# Editing a minibinder against a Xanthomonas Fic/DOC family protein

Target, a Fic/DOC family protein from Xanthomonas: MESIELGAPPFDLAYLRDLHRQLFDEVYDWAGRLRTVDIAKGTTRFCMAARIEPEAKQLLNQLNSTDLAVLSHSAQMRLIAELYGELNMIHPFREGNGRTQRLFFEHWLLLNGLTVSWKRVDAEPWIAACIAAVSCNYRPLTQLFDTCISEIEELY

Starting binder, 81 residues: SFLDELEEEKVRQRAIELIKEFSKEYSDEEVDEMSPEELVEAIKELKGSDDEEAYMAFLDKLEELIFDFGIDEEEVFAAFR

Modelled complex:
């Protein structure tokens, strides 16, 4: 298992691209590069390639300006689910979006005192939640995150 | 049903690719020769992966298969039960 170290904020597009590069540098010669072609999943179109940078910048500015500490737990989970689903619809890379996005959120959550356990995710609810998020229904994803995201326990 | 969907060659090839990427149990030739029923069983076996990221990557690819071909996800999971 290869470990990628937590970097310093901001968790912006440069950060996301660097994660993709580190994850896939030995797999793809285009690792870390934003796609230049439009892509779709079934009938759902992801963000146009020409719009990736402005859309991601806007979304990640929202993410970086958010103080999770002032939100209730339920508001935290809802916001995290919305940000996760919105980033997924941008889909910035040709391949490897899921793994990169999960690591990106792991890093952002960790800096905010939260951890996520993907192993606790059941396949059918996860896929159903991701499908609902395509239509901007983030309630199923919010529920899943409520079960797999927790506060870091202090050990001292 | 998901079995009916797997009769379509494009769906079948995507399922084969999924199994080849995530399974260590079968040679490429064995997977290329699988019936729809065998493909479902092989995919079902992948749900038990211990590697957290391999598991989530498998879910990404299963979701892509479901979305790309307009498959009802309930039909897929019904086939796994």
């Amino acid at each position: 298992m290869e470990s990628i170290e937590l970097g310093a904020p901001p968790f912006d597009l440069a950060y996301l691209r660097d994660l993709h590069r580190q994850l896939f540098d030995e797999v793809y010669d285009w690792a870390g590069r934003l796609r230049t072609v439009d892509i779709a999943k079934g009938t759902t179109r992801f963000c146009m390639a020409a719009r990736i940078e402005p859309e991601a910048k806007q979304l990640l500015n929202q993410l970086n300006s958010t103080d999770l500490a002032v939100l209730s737990h339920s508001a935290q989970m809802r916001l995290i689910a919305e940000l996760y689903g919105e980033l997924n619809m941008i889909h910035p890379f040709r391949e490897g979006n899921g793994r990169t996005q999960r690591l990106f959120f792991e890093h952002w959550l960790l800096l905010n005192g939260l951890t996520v356990s993907w192993k606790r995710v059941d396949a059918e609810p996860w896929i159903a939640a991701c499908i609902a998020a395509v239509s901007c229904n983030y309630r199923p994803l919010t529920q899943l995150f409520d079960t797999c995201i927790s506060e870091i326990e202090e050990l001292y | 049903s998901f079995l009916d969907e797997l009769e379509e060659e494009k769906v079948r090839q995507r399922a084969i690719e999924l199994i080849k990427e995530f399974s260590k149990e079968y040679s490429d030739e064995e997977v290329d020769e699988m019936s729809p029923e065998e493909l479902v069983e092989a995919i079902k076996e992948l749900k038990g992966s211990d590697d957290e990221e391999a598991y989530m990557a498998f879910l990404d690819k299963l979701e892509e298969l479901i979305f790309d071909f307009g498959i009802d996800e309930e039909e897929v999971f019904a086939a796994f039960r």

The site combined nonpolar target residues (Trp118, Val121, Trp126, Ile127, Ile131) with charged ones (Lys41, Glu95, Arg99, Arg102, Glu124). The binder laid its helix 5 across this surface, while helix 6 reached the target's Glu124, Ile127 and Ile131. Every structure and outcome here was computed, and no binding was measured.

## Trial 1: Leu62Phe and Asp68Glu

Leu62Phe and Asp68Glu, both in helix 5, together underperformed the starting design in silico. Phe62 still rested against the target's Ile127, but the longer Glu68 lost the hydrogen bond that Asp68 had made to the target's Gly42 backbone. That loss may have mattered, although the bulkier ring could also have contributed. Neither edit was kept.

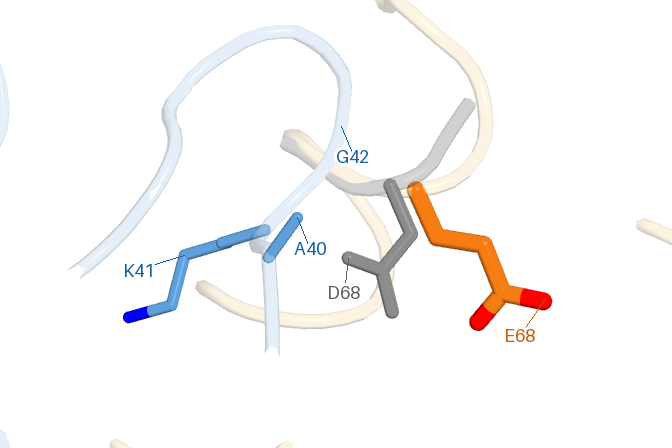
Asp68Glu near the target's Ala40, Lys41 and Gly42, with the old side chain gray, the new one orange and target residues blue. Each close-up shows one of several predicted models, with close polar atoms joined by dashes; the text goes by what most predictions agree on, which may be fewer bonds.

## Trial 2: Glu53Tyr, Tyr55Ile and Phe77Trp

With Glu53Tyr and Tyr55Ile in helix 5 and Phe77Trp in helix 6, the binder underperformed heavily in silico and could not be placed reliably. Glu53 had formed a salt bridge with the target's Arg102, Tyr55 had hydrogen-bonded to its backbone at Val121 and Ala123, and Phe77 had covered its Glu124 and Ile127. Isoleucine cannot make tyrosine's side-chain hydrogen bonds, but no single edit could be blamed. All were discarded.

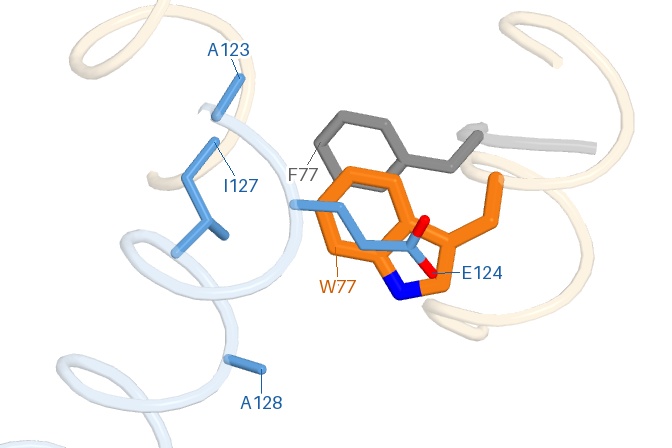
Phe77Trp, laid onto the earlier pose, near the target's Glu124, Ile127 and Ala128.

## Trial 3: Glu53Ile, Ala57Tyr and Phe67Gln

The helix 5 edits Glu53Ile, Ala57Tyr and Phe67Gln outperformed the starting design in silico. Ile53 stayed against the target's Arg99 but gave up the salt bridge to Arg102, which Tyr57, like the alanine before it, only grazed. Gln67 retained the target's Lys41 and Ile131 but no longer reached Val134. These contacts did not explain the gain. All three edits were carried forward.

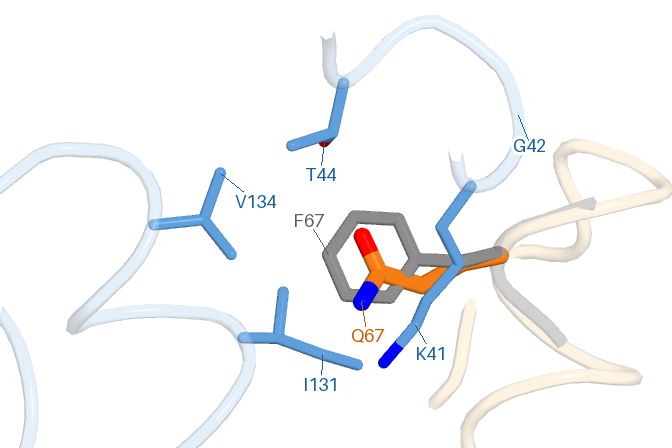
Phe67Gln near the target's Lys41, Ile131 and Val134.

## Trial 4: Leu62Asn

Leu62Asn, in helix 5, underperformed the best design so far by a wide margin in silico. Leucine had lain against the target's Ile127, whereas the variant had no dependable pose. A small polar amide probably could not replace that nonpolar packing, and it may also have weakened the binder's helix. Leu62 stayed.

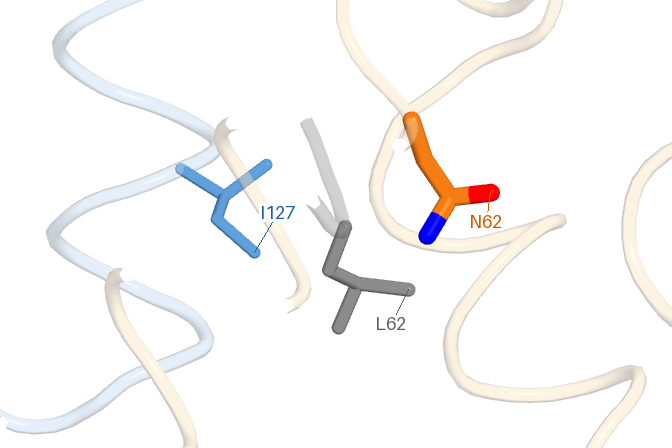
Leu62Asn, laid onto the earlier pose, beside the target's Ile127.

## Trial 5: Tyr57Asp and Glu63Gln

Together, Tyr57Asp and Glu63Gln in helix 5 outperformed the best design so far in silico. Where tyrosine had hardly touched the target, Asp57 formed salt bridges with its Arg99 and Arg102. Gln63 gave up glutamate's salt bridge to the target's Lys41 but now lay against Ile131 as well as Ile127. An acid facing arginines and a neutral side chain facing isoleucines both made chemical sense, though their contributions were not separated. Both were kept.

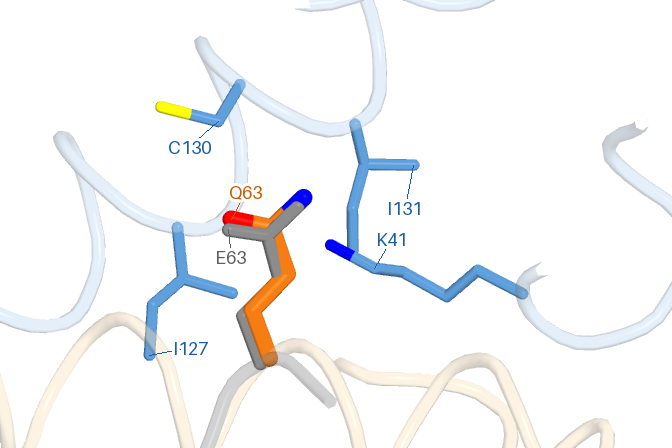
Glu63Gln among the target's Lys41, Ile127, Cys130 and Ile131.

## Trial 6: Ile66Pro

In silico, the helix 5 edit Ile66Pro badly underperformed the best design so far. Ile66 had only brushed the target's Ile127 and Ile131, and proline made no lasting contact. The binder's Gln63 and Gln67 also lost Ile131, and its Lys61 lost a salt bridge to the target's Glu95. Proline lacks the backbone NH that a helix needs, so it probably distorted the segment carrying these residues. It was rejected.

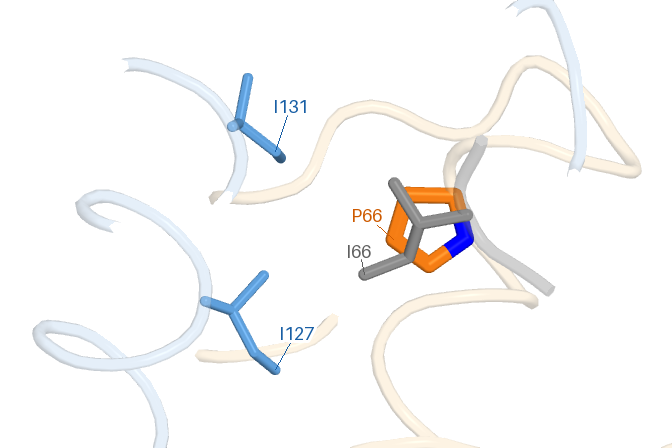
Ile66Pro near the target's Ile127 and Ile131.

## Trial 7: Asp60Tyr, Asp68Asn and Glu73Met

Combining Asp60Tyr and Asp68Asn in helix 5 with Glu73Met in helix 6 gave a binder that greatly underperformed in silico, with an uncertain pose. The original acids had, respectively, paired with the target's Arg102, hydrogen-bonded to its Gly42 backbone and leaned on its Ile131. Losing the charge opposite Arg102 was a plausible cause, but it was not isolated. None of the edits was retained.

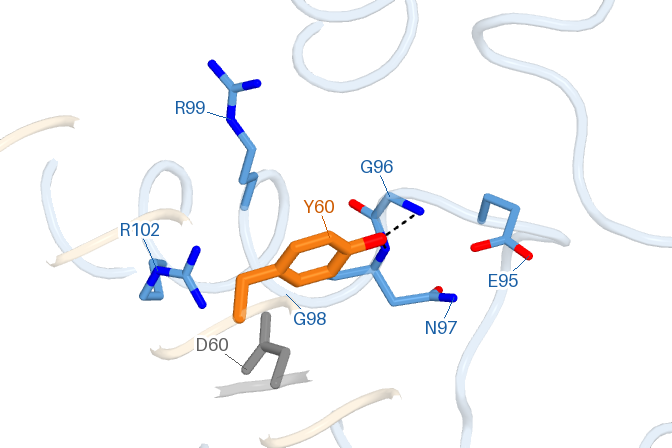
Asp60Tyr near the target's Glu95, Gly98, Arg99 and Arg102.

## Trial 8: Glu52Ile

Glu52Ile, early in helix 5, matched the best design so far in silico. Isoleucine kept the packing against the target's Trp118 and Lys119 but could not hydrogen-bond to their backbone, and the binder's Tyr55 lost its bond to the target's Val121. The bonds from Glu52 thus appeared dispensable while the packing remained. With no gain, the edit was not adopted.

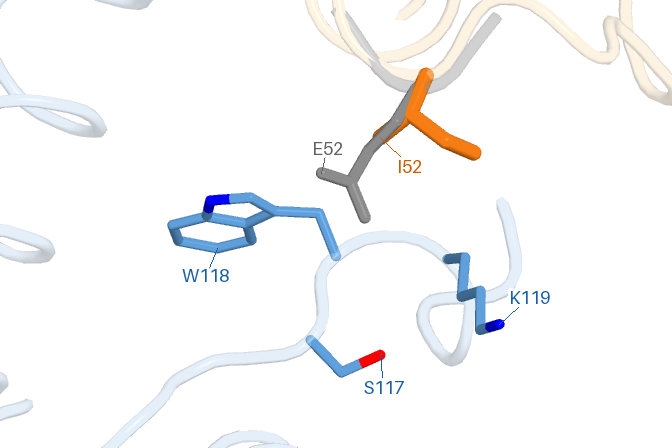
Glu52Ile beside the target's Ser117, Trp118 and Lys119.

## Trial 9: Phe77Glu

Phe77Glu, in helix 6, underperformed severely in silico. The ring had covered the target's Glu124 and Ile127, whereas glutamate lost Ile127 and brought a negative charge close to Glu124. Lost packing and repulsion probably both counted, and a new salt bridge from the binder's Lys47 to the target's Asp122 did not compensate. Phe77 was retained.

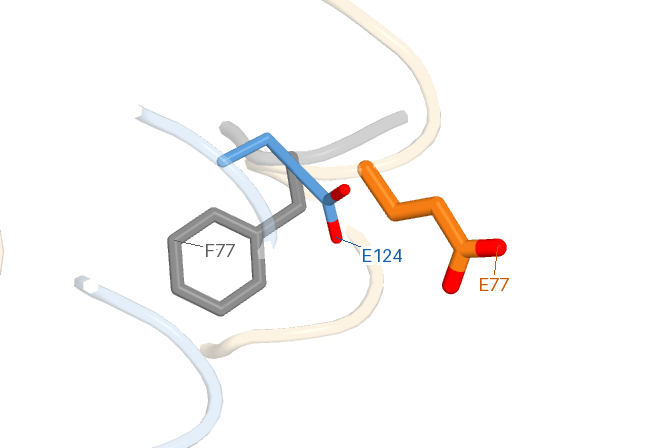
Phe77Glu beside the target's Glu124, with the old binder laid onto the new pose.

## Trial 10: Met56Asp

The helix 5 edit Met56Asp underperformed the best design so far by a large margin in silico, leaving no trustworthy pose. Methionine had nestled among the target's Arg102, Trp118, Val121 and Trp126. Even with an arginine nearby, a short, charged side chain was probably ill suited to this largely nonpolar pocket. The edit was dropped.

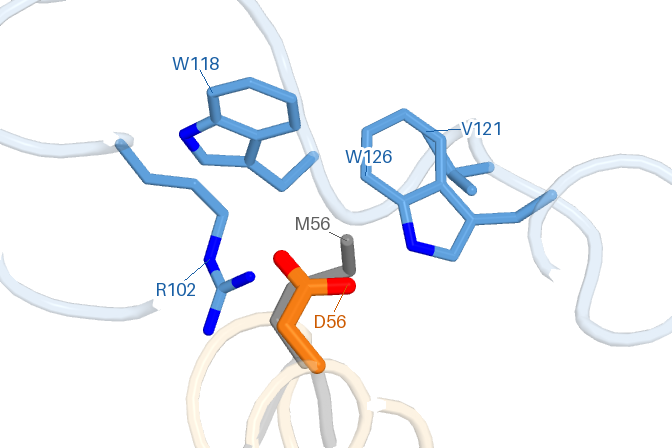
Met56Asp, laid onto the earlier pose, among the target's Arg102, Trp118, Val121 and Trp126.

## Trial 11: Met56Phe, Leu59Met and Arg81Asp

Met56Phe and Leu59Met in helix 5, with Arg81Asp at the C-terminus, strongly underperformed in silico. Phe56 touched the same target residues as methionine, and Met59 added the target's Ile127 to leucine's contacts with Ala123 and Trp126. Neither Arg81 nor Asp81 engaged the target steadily. However, the binder's Glu52 lost the target's Trp118, its Ile53 lost Arg99, and its Glu64 approached the like-charged Glu95. The rigid ring may have nudged the helix, though no edit was isolated. All three were abandoned.

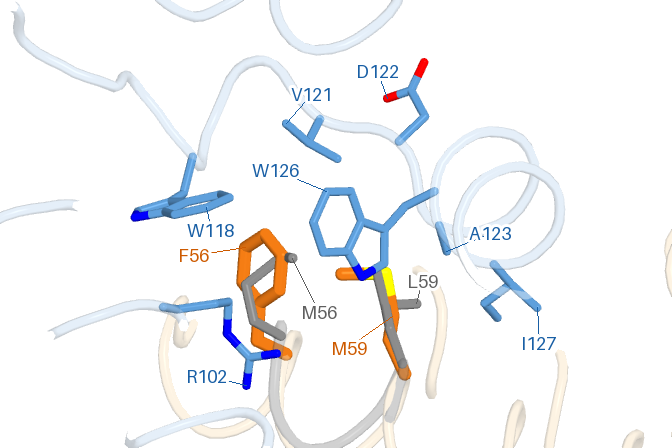
Met56Phe and Leu59Met near the target's Arg102, Trp118, Val121, Ala123, Trp126 and Ile127.

## Trial 12: Ser49Leu

Ser49Leu, in the loop before helix 5, outperformed the best design so far in silico. Neither side chain made sustained contact with the target. Elsewhere, the binder's Phe80 gained packing on the target's Glu124, while its Met56 lost Val121. The effect may have been indirect, through the loop's conformation, but the contacts left it unexplained. Leu49 was carried forward.

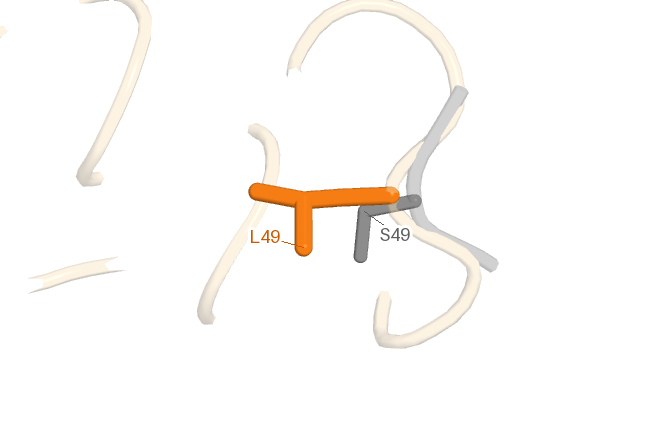
Ser49Leu, with no target residue close enough to be drawn.

## Trial 13: Tyr55Arg and Phe77Asp

Pairing Tyr55Arg in helix 5 with Phe77Asp in helix 6 produced a design that underperformed sharply in silico. Arg55 hydrogen-bonded to the target's backbone at Trp118 and Val121, instead of Val121 and Ala123. Asp77 lost the ring's contacts with the target's Ile127 and Ala128 and placed an acid beside Glu124. This echoed Phe77Glu and might alone have explained the result, leaving the effect of Arg55 unknown. Both were discarded.

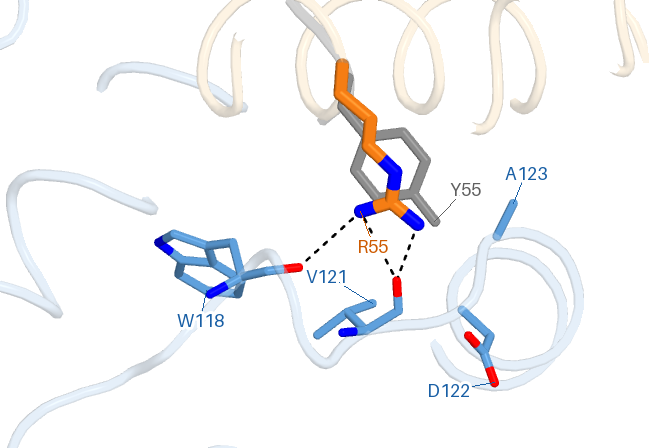
Tyr55Arg near the target's Trp118, Val121, Asp122 and Ala123.

## Trial 14: Glu64Asp

Glu64Asp, in helix 5, performed on a par with the best design so far in silico. The shorter acid remained against the target's Lys41 and added a salt bridge to it. Such a pair may be worth little where water competes for both charges. Glu64 stayed.

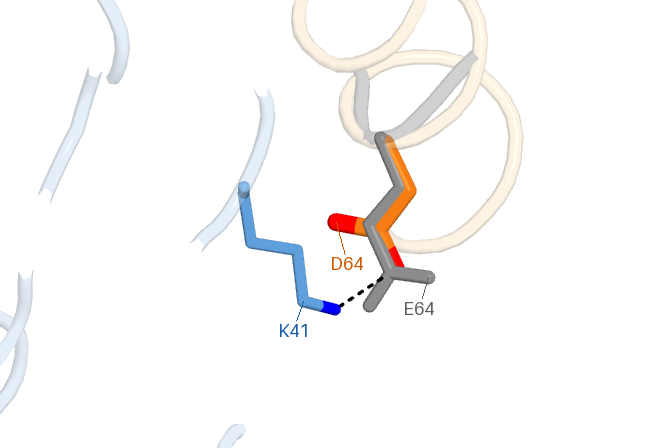
Glu64Asp beside the target's Lys41.

## Trial 15: Glu52Gln, Ile53Asp and Gln63Ala

Made together in helix 5, Glu52Gln, Ile53Asp and Gln63Ala underperformed in silico. Gln52 removed a negative charge near the target's Glu106 but lost the hydrogen bond to its Lys119 backbone. Asp53 touched the target's Arg99, as isoleucine had, without forming a salt bridge. Ala63 kept the target's Ile127 but fell short of Ile131. Reduced packing there may have contributed, although the binder's Ile66 now reached Ile131. The set was not kept.

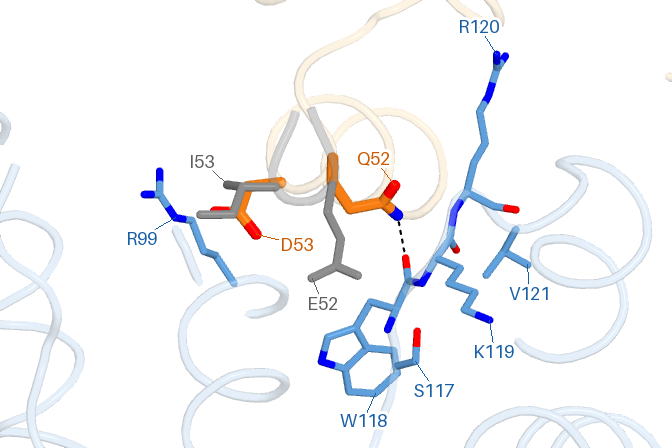
Glu52Gln and Ile53Asp near the target's Arg99, Trp118 and Lys119.

## Trial 16: Asp50Ser

The loop edit Asp50Ser left performance in silico essentially unchanged. Asp50 had shared a backbone hydrogen bond with the target's Lys119, which serine scarcely touched. That bond apparently added little, and the best design so far stood.

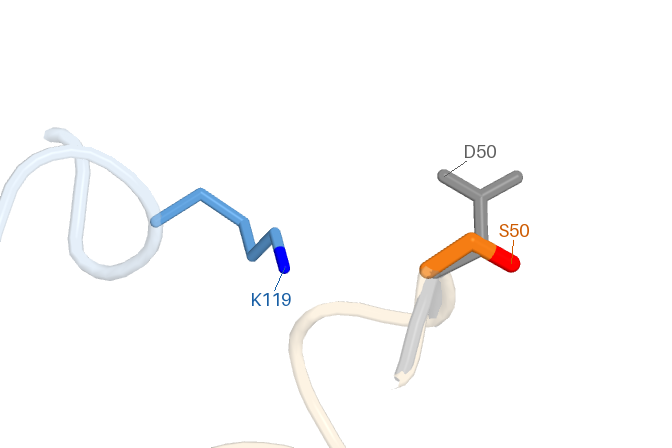
Asp50Ser beside the target's Lys119.

## Trial 17: Ile53Leu and Glu64Asp

Ile53Leu with Glu64Asp, both in helix 5, came out level with the best design so far in silico. Leu53 preserved the contact with the target's Arg99 and also reached its Glu2, while Asp64 again paired with its Lys41. Since Glu64Asp alone had made little difference, leucine and isoleucine seemed interchangeable here. Neither edit was adopted.

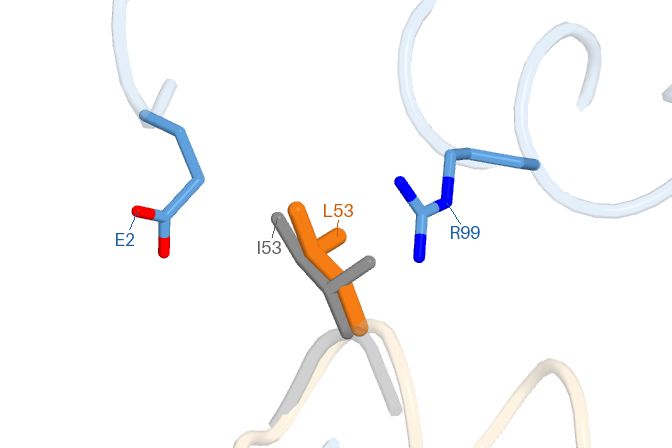
Ile53Leu near the target's Glu2 and Arg99.

## Trial 18: Glu52Gln and Lys61Asn

The helix 5 pair Glu52Gln and Lys61Asn roughly equalled the best design so far in silico. Gln52 kept glutamate's packing and hydrogen bonds at the target's Trp118 and Lys119, without the charge near Glu106. Lys61 had by now only skimmed the target's Glu95, so Asn61 had little contact to lose. This suggested that the setback in trial 15 came from Ile53Asp or Gln63Ala. Neither new edit was retained.

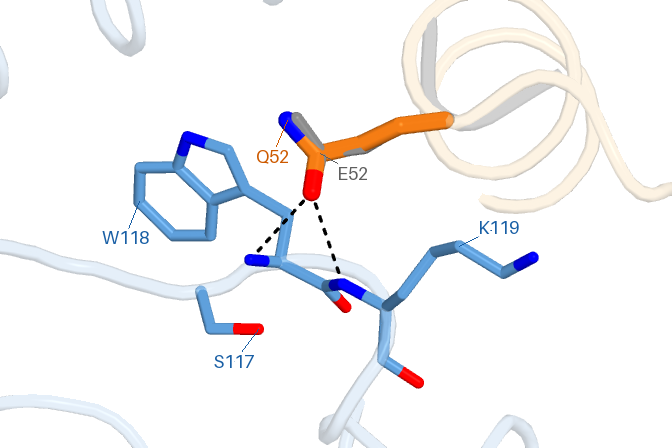
Glu52Gln beside the target's Ser117, Trp118 and Lys119.

## Trial 19: Glu64Gln, Phe77Tyr and Phe80Arg

With Glu64Gln in helix 5 and Phe77Tyr and Phe80Arg in helix 6, the binder underperformed drastically in silico. Gln64 still touched the target's Lys41, but the pose shifted. Both phenylalanines had rested on the target's Glu124, with Phe77 also covering Ile127 and Ala128, and neither replacement held a stable contact. The binder's Glu73 also lost the target's Ile131. Added polarity may have dislodged helix 6, though the edits were not tested singly. All were rejected.

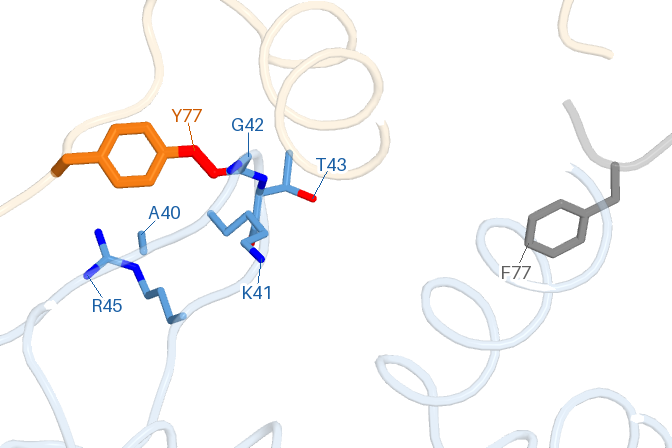
Phe77Tyr, with the old binder laid onto the new pose, near the target's Lys41, Gly42, Thr43 and Arg45.

## The resulting design and what the target favors

The best design overall came from trial 12 and carried Ser49Leu, Glu53Ile, Ala57Asp, Glu63Gln and Phe67Gln. It far outperformed the starting design in silico, and its interface was predicted with confidence.

Final binder: SFLDELEEEKVRQRAIELIKEFSKEYSDEEVDEMSPEELVEAIKELKGLDDEIAYMDFLDKLQELIQDFGIDEEEVFAAFR

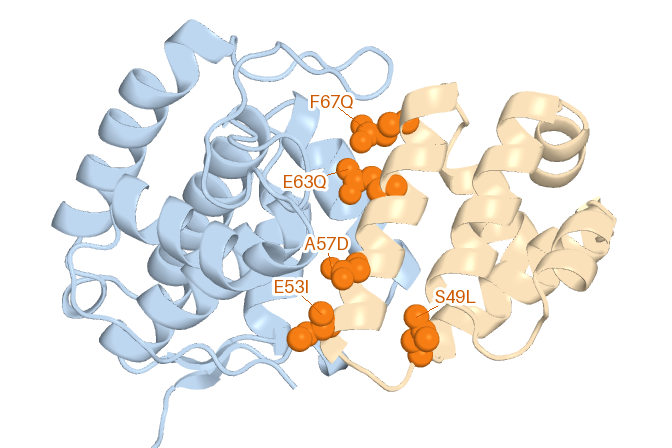
The final complex, with the target pale blue, the binder pale orange and side chains that differ from the start as orange spheres.

The predictions favored a nonpolar core: binder Met56 against the target's Trp118 and Trp126, Leu59 against Ala123 and Trp126, and Leu62 and Phe77 against Ile127. Every design replacing one of these fared worse, although only Met56Asp, Leu62Asn and Phe77Glu were tested alone.

Around that core, the favored design placed acids at binder positions 57 and 60, opposite the target's Arg99 and Arg102, and glutamines at 63 and 67, against its Ile131. The binder's Tyr55 and Asp68 hydrogen-bonded to the target's backbone. Support for these choices came only from combined edits. Leucine at binder position 49 helped without steady target contact, while positions 50, 52, 61 and 64 tolerated substitution and position 53 accepted isoleucine or leucine.

The predictions argued most clearly against charged or small polar side chains in the core, an acid facing the target's Glu124, and proline within the binder's helix 5.